The starting design was a nanobody, modelled against a DUF6894 domain-containing protein from Methylobacterium.

Target sequence: MTARVYRFHCTDGHVAIIDTLGVRVPSETQLWAFAEQAARLAMERVGRGLDWSDWIVDVHDPRGRRALTLAFKDVRAVVPAPLAA

Starting nanobody: QVQLVESGGGLVQAGGSLKVSCAASGRTVSLYDMAWFRQAPGKEREFVSGIKVTGRTYYADSVKGRFTISRDNTKNTVSLQMDSLKPEDTAVYYCAAGNPFYPFSYDPSDYDYWGQGTQVTVSS

Here is the predicted structure of the unmutated complex.
Amino acid sequence: MTARVYRFHCTDGHVAIIDTLGVRVPSETQLWAFAEQAARLAMERVGRGLDWSDWIVDVHDPRGRRALTLAFKDVRAVVPAPLAA
Amino acid sequence: QVQLVESGGGLVQAGGSLKVSCAASGRTVSLYDMAWFRQAPGKEREFVSGIKVTGRTYYADSVKGRFTISRDNTKNTVSLQMDSLKPEDTAVYYCAAGNPFYPFSYDPSDYDYWGQGTQVTVSS
Repeated sequence: MTARVYRFHCTDGHVAIIDTLGVRVPSETQLWAFAEQAARLAMERVGRGLDWSDWIVDVHDPRGRRALTLAFKDVRAVVPAPLAA
Repeated sequence: QVQLVESGGGLVQAGGSLKVSCAASGRTVSLYDMAWFRQAPGKEREFVSGIKVTGRTYYADSVKGRFTISRDNTKNTVSLQMDSLKPEDTAVYYCAAGNPFYPFSYDPSDYDYWGQGTQVTVSS
């Protein structure tokens, strides 16, 4: 019963991608990883070649309080899963 | 609740340097845009410098090249290094925090949280 629904909005201050449904996050320790995935999905859907340097993920808890910001420039690279040997 | 406390103000001779710091509660510096404003007697509060959550910095034209804003997310502090100080820099310096969802703002009315201020006096 510790899972909560967080909202993962993306914005550069001028344009926004609003998370209207939210995402269930099992533990607060996972917020960073979920925020990274939100940033990756935004870049994939809109265009990875665009200038994302001013973009953030603005994460809000169920009460609407800010829980995390993540700059897109700080998103870690996805390590490809190794193929079975 | 966001709480901001400025420190490091004082009396300094013209041409001197001073560093003011803003200690923030919780994780405020990593969650909000941060700015310094100042207010001299009989004048309106005016923008001095700021830093967005992304790390991008902003300066009023009157302080560019003399003042440097920095932040430390580990210590949850924002600092303003003030070099080549002039008597017209005399003011109470305020730390403020604003919503990073919107464009960076130079307008005091766009900031939700304020410190009590620290006095900087530059003698000629």

Residues are numbered sequentially along each chain, not by an antibody scheme. All structures and binding outcomes here were computed, and none was measured.

The nanobody sat on the target's strands and neighbouring loops. In CDR1, Ser30 made a backbone hydrogen bond to target Thr69, and Leu31 lay against target Arg66 and Leu68. In CDR2, Val53 touched target Ile56, and Arg56 formed a salt bridge with target Asp54. CDR3 contributed Asn99, Pro100, Phe101 and Pro103. Each candidate was built on, and compared with, the best design so far, called the reference.

## Candidate 1: Phe101Asp

Phe101 rested on target Thr11, Ala16, Ile18 and Asp58. The model suggested that Phe101Asp severely hindered recognition, and it found no reliable pose. The swap probably stripped a largely nonpolar patch of its cover while bringing a negative charge near target Asp58.

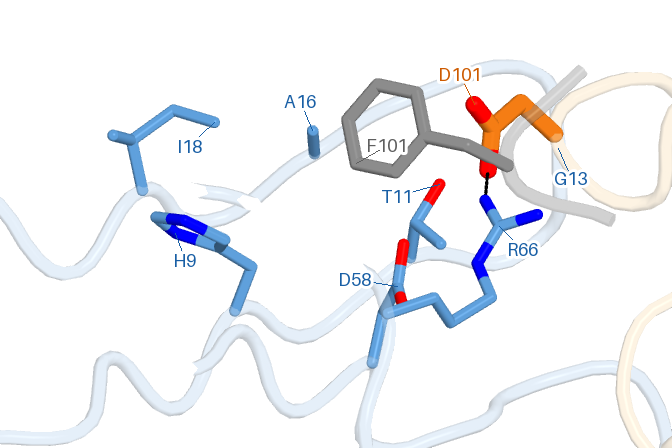
Phe101Asp among target Thr11, Ala16, Ile18 and Asp58, with the old side chain gray, the new one orange and target residues blue. Here and below, any dashes link polar atoms that lie close in one sampled model; only those that persist from model to model count as bonds in the text.

## Candidate 2: Asn99Asp/Tyr106Arg

Asn99 hydrogen-bonded to target Arg66, while Tyr106 had no steady contact. The pair seemed to enhance predicted affinity, and this became the reference. Asp99 formed a salt bridge with target Arg66, and Arg106 stayed off the target. The bridge may have outweighed Asp99's proximity to the like-charged target Asp58, though neither swap was tested alone.

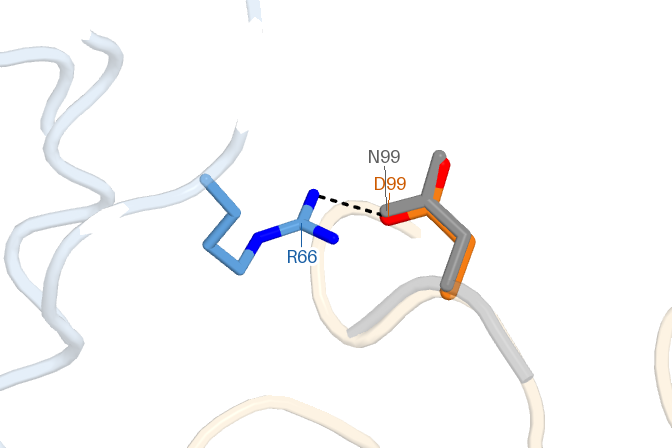
Asn99Asp beside target Arg66.

## Candidate 3: Thr54Lys/Pro103Gln

Binder Thr54 touched target Ala71 and made a backbone hydrogen bond to target Lys73; Pro103 lay on target Gly13 and His14. The variant's modelled grip loosened drastically, leaving no dependable pose. Either longer side chain may have crowded its site.

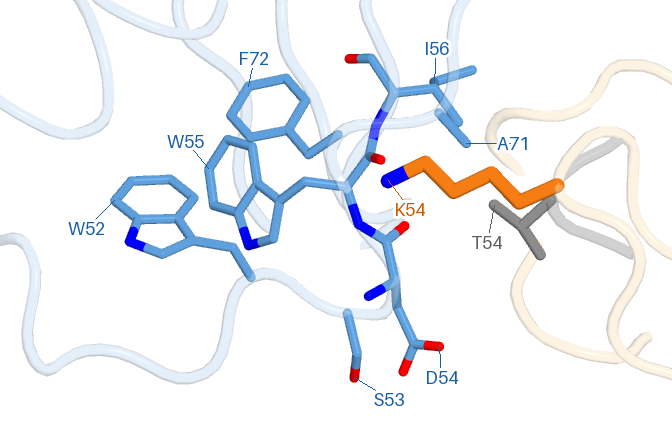
Thr54Lys, overlaid on the earlier pose, near target Asp54, Ile56 and Ala71.

## Candidate 4: Tyr58Phe

Binder Tyr58 had no lasting contact with the target. The predicted consequence of Tyr58Phe was essentially preserved binding, and the reference stood. Phe58 also stayed clear, so the lost hydroxyl presumably had no job at the interface.

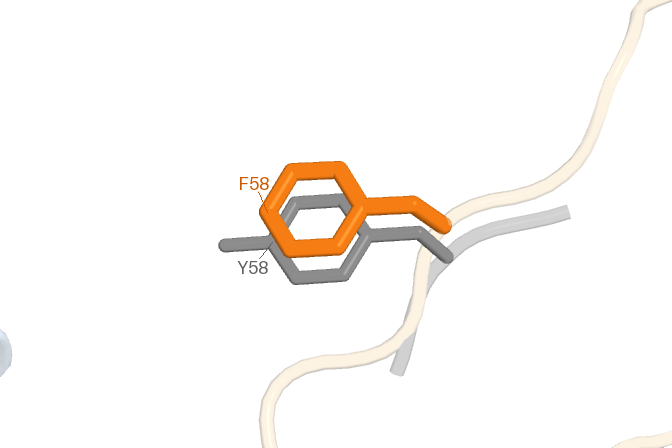
Tyr58Phe, with no target residue close enough to draw.

## Candidate 5: Arg56Tyr/Pro100Trp

Arg56 paired with target Asp54, and Pro100 leaned on target Arg66. There was reason to expect far weaker binding, and no convincing pose emerged. Tyrosine could not supply the positive charge, and tryptophan replaced a compact, rigid residue with a bulky one; either might have been responsible.

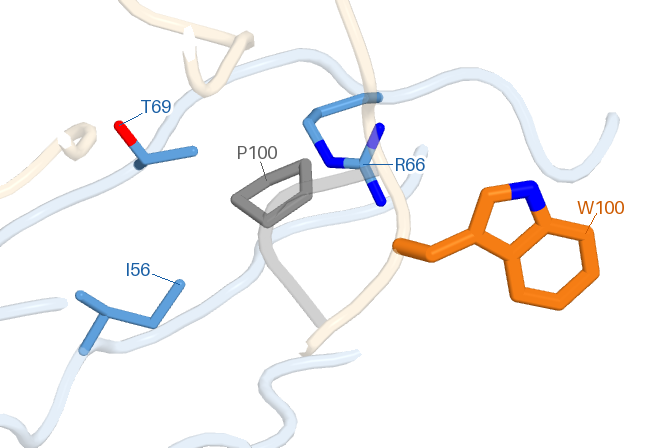
Pro100Trp, overlaid on the earlier pose, near target Ile56, Arg66 and Thr69.

## Candidate 6: Val53Tyr/Pro103Thr

Val53 sat against target Ile56, and Pro103 against target Gly13 and His14. The model suggested that these swaps greatly hindered recognition, and it could not place the binder reliably. Tyrosine may have been too large for the valine's space, but threonine was equally suspect.

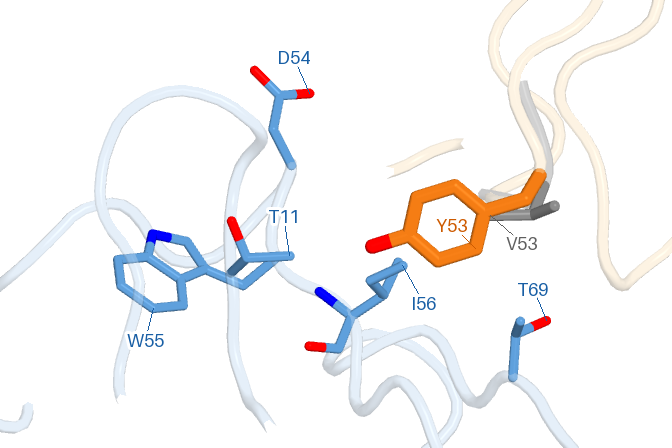
Val53Tyr, overlaid on the earlier pose, near target Asp54, Trp55 and Ile56.

## Candidate 7: Val53Ala/Pro103Thr

Here Val53, on target Ile56, was made smaller, while Pro103, on the target's Gly13–His14 loop, again became threonine. Predicted affinity seemed to diminish sharply, with no settled pose. Either position 53 needed roughly valine's size, or the branched threonine spoiled both candidates.

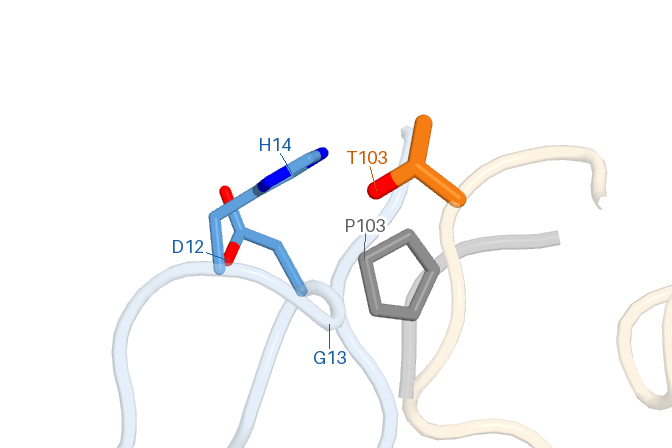
Pro103Thr, overlaid on the earlier pose, beside target Asp12, Gly13 and His14.

## Candidate 8: Val29Ile/Asp33Asn

Neither Val29 nor Asp33, both in CDR1, touched the target steadily. The variant's computed grip tightened, making it the new reference. The new residues made no steady contacts either, but binder Lys52 gained a salt bridge with target Asp54. Binder Arg27 gained a hydrogen bond to the backbone of target Arg66, though near the like-charged target Arg65. The effect was probably indirect, through loop shape or charge, and could not be assigned to one swap.

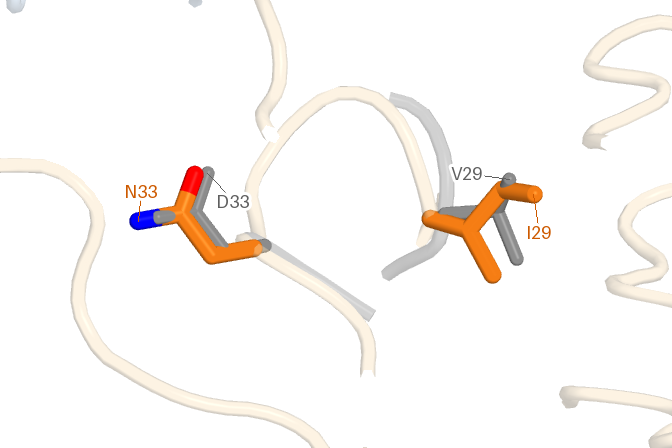
Val29Ile/Asp33Asn, with no target residue within drawing range.

## Candidate 9: Arg56Leu/Tyr102Ser

Arg56 bridged to target Asp54, whereas Tyr102 only grazed target Gly13. The predicted consequence was greatly weakened binding, without a credible pose. Losing the charge was a plausible cause, although the tyrosine might have supported CDR3.

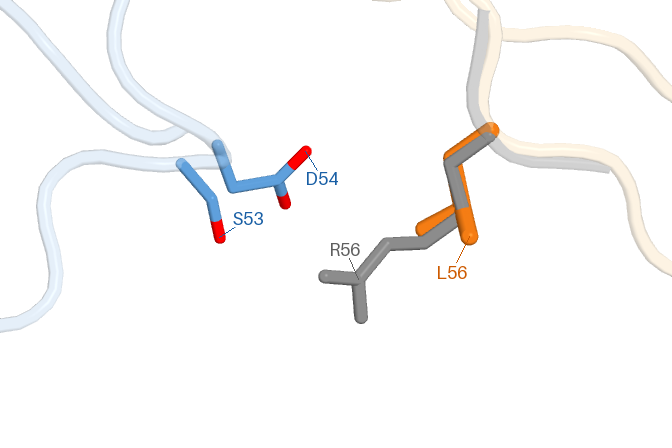
Arg56Leu, overlaid on the earlier pose, near target Ser53 and Asp54.

## Candidate 10: Arg56Lys/Phe101Trp

Arg56 paired with target Asp54, and Phe101 covered target Thr11, Ala16 and Ile18. There was reason to expect binding neither much stronger nor much weaker, so the reference stayed. Lys56 only brushed target Asp54, while Trp101 covered the same patch plus target His9 and Asp58. Binder Thr54 traded a hydrogen bond to target Asp54 for contacts with target Ala71 and Lys73, and Pro100 left target Ile56. Keeping a positive charge and an aromatic ring may have sufficed, or a gain may have offset a loss.

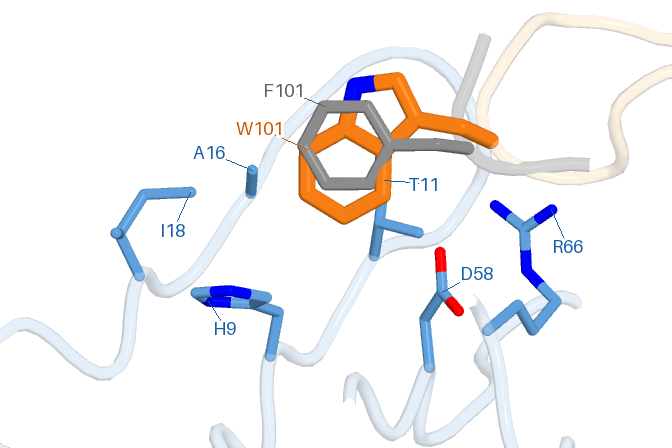
Phe101Trp among target His9, Thr11, Ala16, Ile18 and Asp58.

## Candidate 11: Leu31Phe/Tyr102Ser

Leu31 nestled against target Arg66 and Leu68, and Tyr102 skimmed target Gly13. The model suggested that the pair strongly hindered recognition, and no trustworthy pose remained. A rigid ring might have fitted the leucine's niche poorly, but Tyr102Ser had also been present in candidate 9.

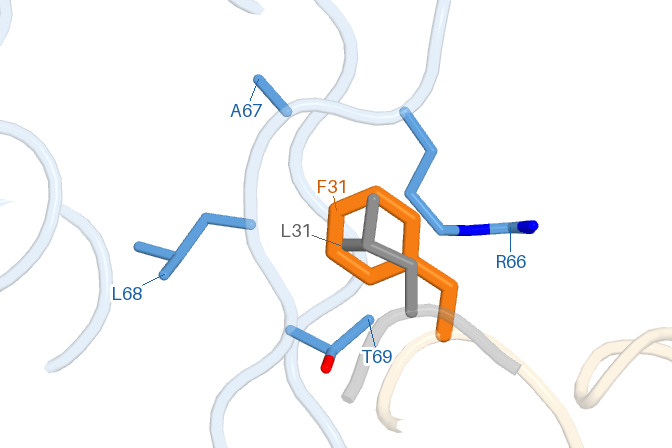
Leu31Phe near target Arg66, Ala67, Leu68 and Thr69.

## Candidate 12: Leu31Val/Phe101Tyr

Leu31 met target Arg66 and Leu68, while Phe101 met target Thr11, Ala16 and Ile18. These swaps seemed to diminish predicted affinity steeply, and the pose became uncertain. Valine may have fallen short of its partners, or tyrosine may have buried a hydroxyl with nothing to bond to.

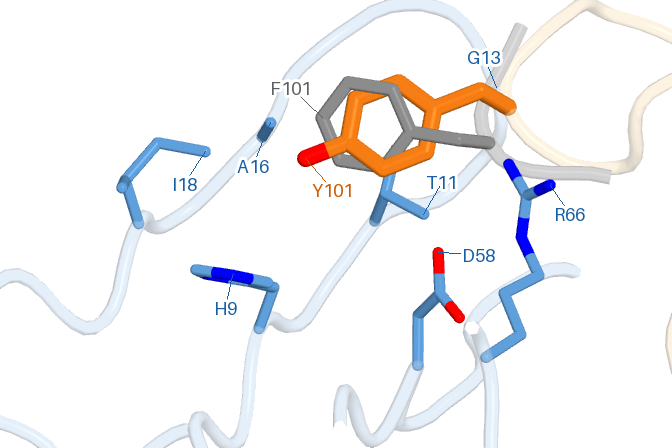
Phe101Tyr near target Thr11, Ala16, Ile18 and Asp58.

## Candidate 13: Arg56Ala/Phe101Tyr

Arg56 held target Asp54, and Phe101 lay on the patch around target Ile18. The modelled grip loosened greatly, with no reliable placement. Alanine removed the charge, so the added hydroxyl again could not be judged separately.

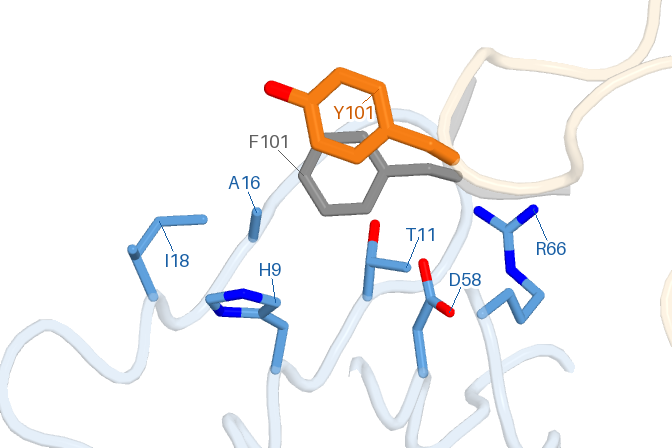
Phe101Tyr, overlaid on the earlier pose, by target Thr11, Ala16 and Ile18.

## Candidate 14: Arg56Tyr

Arg56, the partner of target Asp54, was now changed alone. The computed consequence was much weaker binding and no dependable pose. This swap could therefore have accounted for candidate 5 by itself. Since lysine had been tolerated with little direct contact, positive charge in this region probably mattered more than the exact salt bridge.

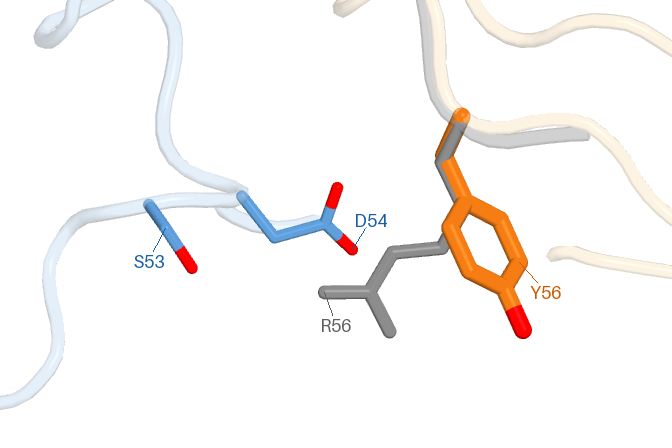
Arg56Tyr, overlaid on the earlier pose, near target Ser53 and Asp54.

## Candidate 15: Lys52His/Pro103Ser

Lys52 lay against target Asp54 in a salt bridge, and Pro103 rested on target Gly13 and His14. There was reason to expect weaker binding, and the reference was kept. Ser103 retained the proline's contacts, but His52 only grazed target Asp54 and Ile56. Binder Thr54 again shifted from target Asp54 to target Ala71 and Lys73. Histidine is shorter and mostly neutral, making the lost bridge the likelier, though unproven, cause.

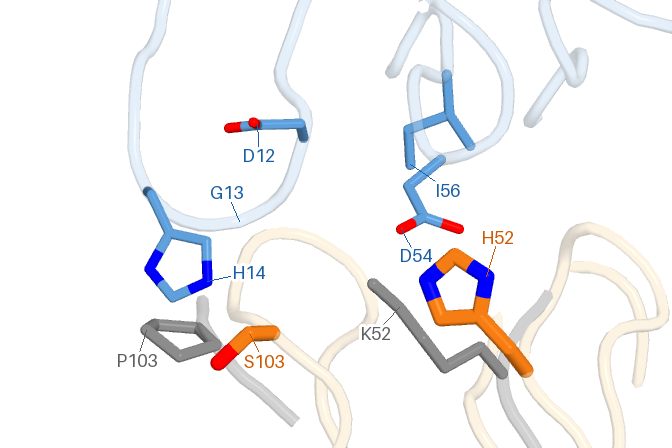
Lys52His/Pro103Ser with target Gly13, His14, Asp54 and Ile56.

## Candidate 16: Pro103Ala

Pro103, on target Gly13 and His14, was swapped alone. The model suggested that Pro103Ala enhanced recognition, and it became the reference. Ala103 kept both contacts and added a backbone-to-backbone hydrogen bond with target Gly13. Binder Thr54 gave up its hydrogen bond to target Asp54 and touched target Ala71. Unlike proline, alanine has a backbone NH to donate, which plausibly explained the gain. Serine has one too but had shown no such bond, so the small nonpolar side chain may also have mattered.

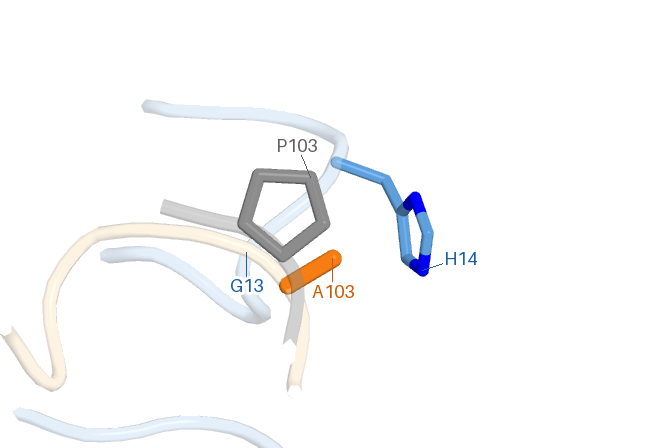
Pro103Ala against target Gly13 and His14.

## Candidate 17: Leu31Tyr/Pro100Gln

Leu31 and Pro100 both touched target Arg66, and Leu31 also reached target Leu68. The pair seemed to diminish predicted affinity severely, leaving no convincing pose. Both swaps put larger, more polar groups at nonpolar contacts, and glutamine may also have made CDR3 floppier.

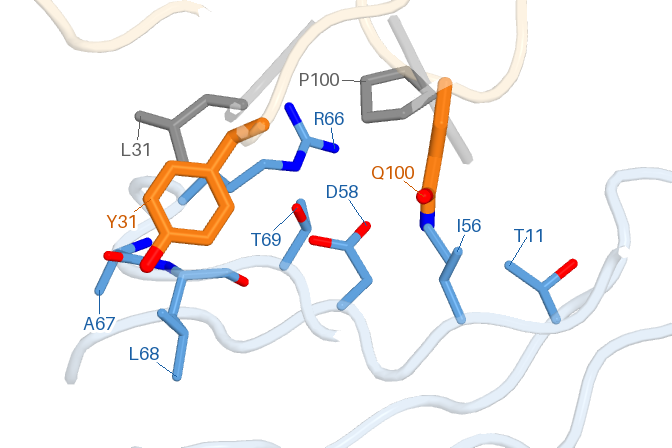
Leu31Tyr/Pro100Gln, overlaid on the earlier pose, near target Ile56, Arg66 and Leu68.

## Candidate 18: Leu31Phe/Lys52Phe

Leu31 lay on target Arg66 and Leu68, and Lys52 bridged to target Asp54. The predicted grip loosened drastically, and no stable pose was found. Crowding at position 31, the lost charge at 52, or both could have been responsible.

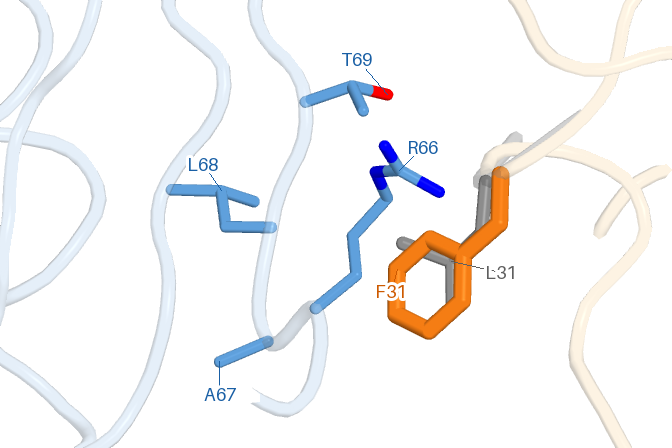
Leu31Phe beside target Arg66 and Leu68.

## What the predictions favored

The best design was candidate 16, carrying Val29Ile/Asp33Asn/Asn99Asp/Pro103Ala/Tyr106Arg. It was predicted to bind far better than the start, with moderate confidence in its interface.

Final nanobody: QVQLVESGGGLVQAGGSLKVSCAASGRTISLYNMAWFRQAPGKEREFVSGIKVTGRTYYADSVKGRFTISRDNTKNTVSLQMDSLKPEDTAVYYCAAGDPFYAFSRDPSDYDYWGQGTQVTVSS

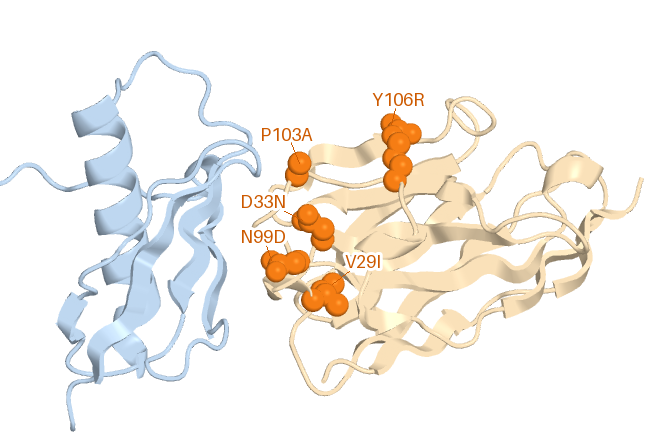
The final complex, with the target pale blue, the binder pale orange and the changed side chains as orange spheres.

The predictions favored an aromatic ring at binder position 101 over target Thr11, Ala16 and Ile18: phenylalanine, or possibly tryptophan. They favored positive charges at 52 and 56 facing target Asp54, and aspartate at 99 facing target Arg66. At 103 they preferred a small residue able to bond through its backbone to target Gly13. Arg27 and Ser30 added backbone-mediated bonds to target Arg66 and Thr69.

Leu31, Val53, Thr54 and Pro100 were best left alone, as was Tyr102, although each was changed only alongside another swap. The clearest things to avoid were aspartate at 101 and loss of the positive charge at 56. Tyrosine at 101 and threonine or glutamine at 103 were suspect, but never isolated.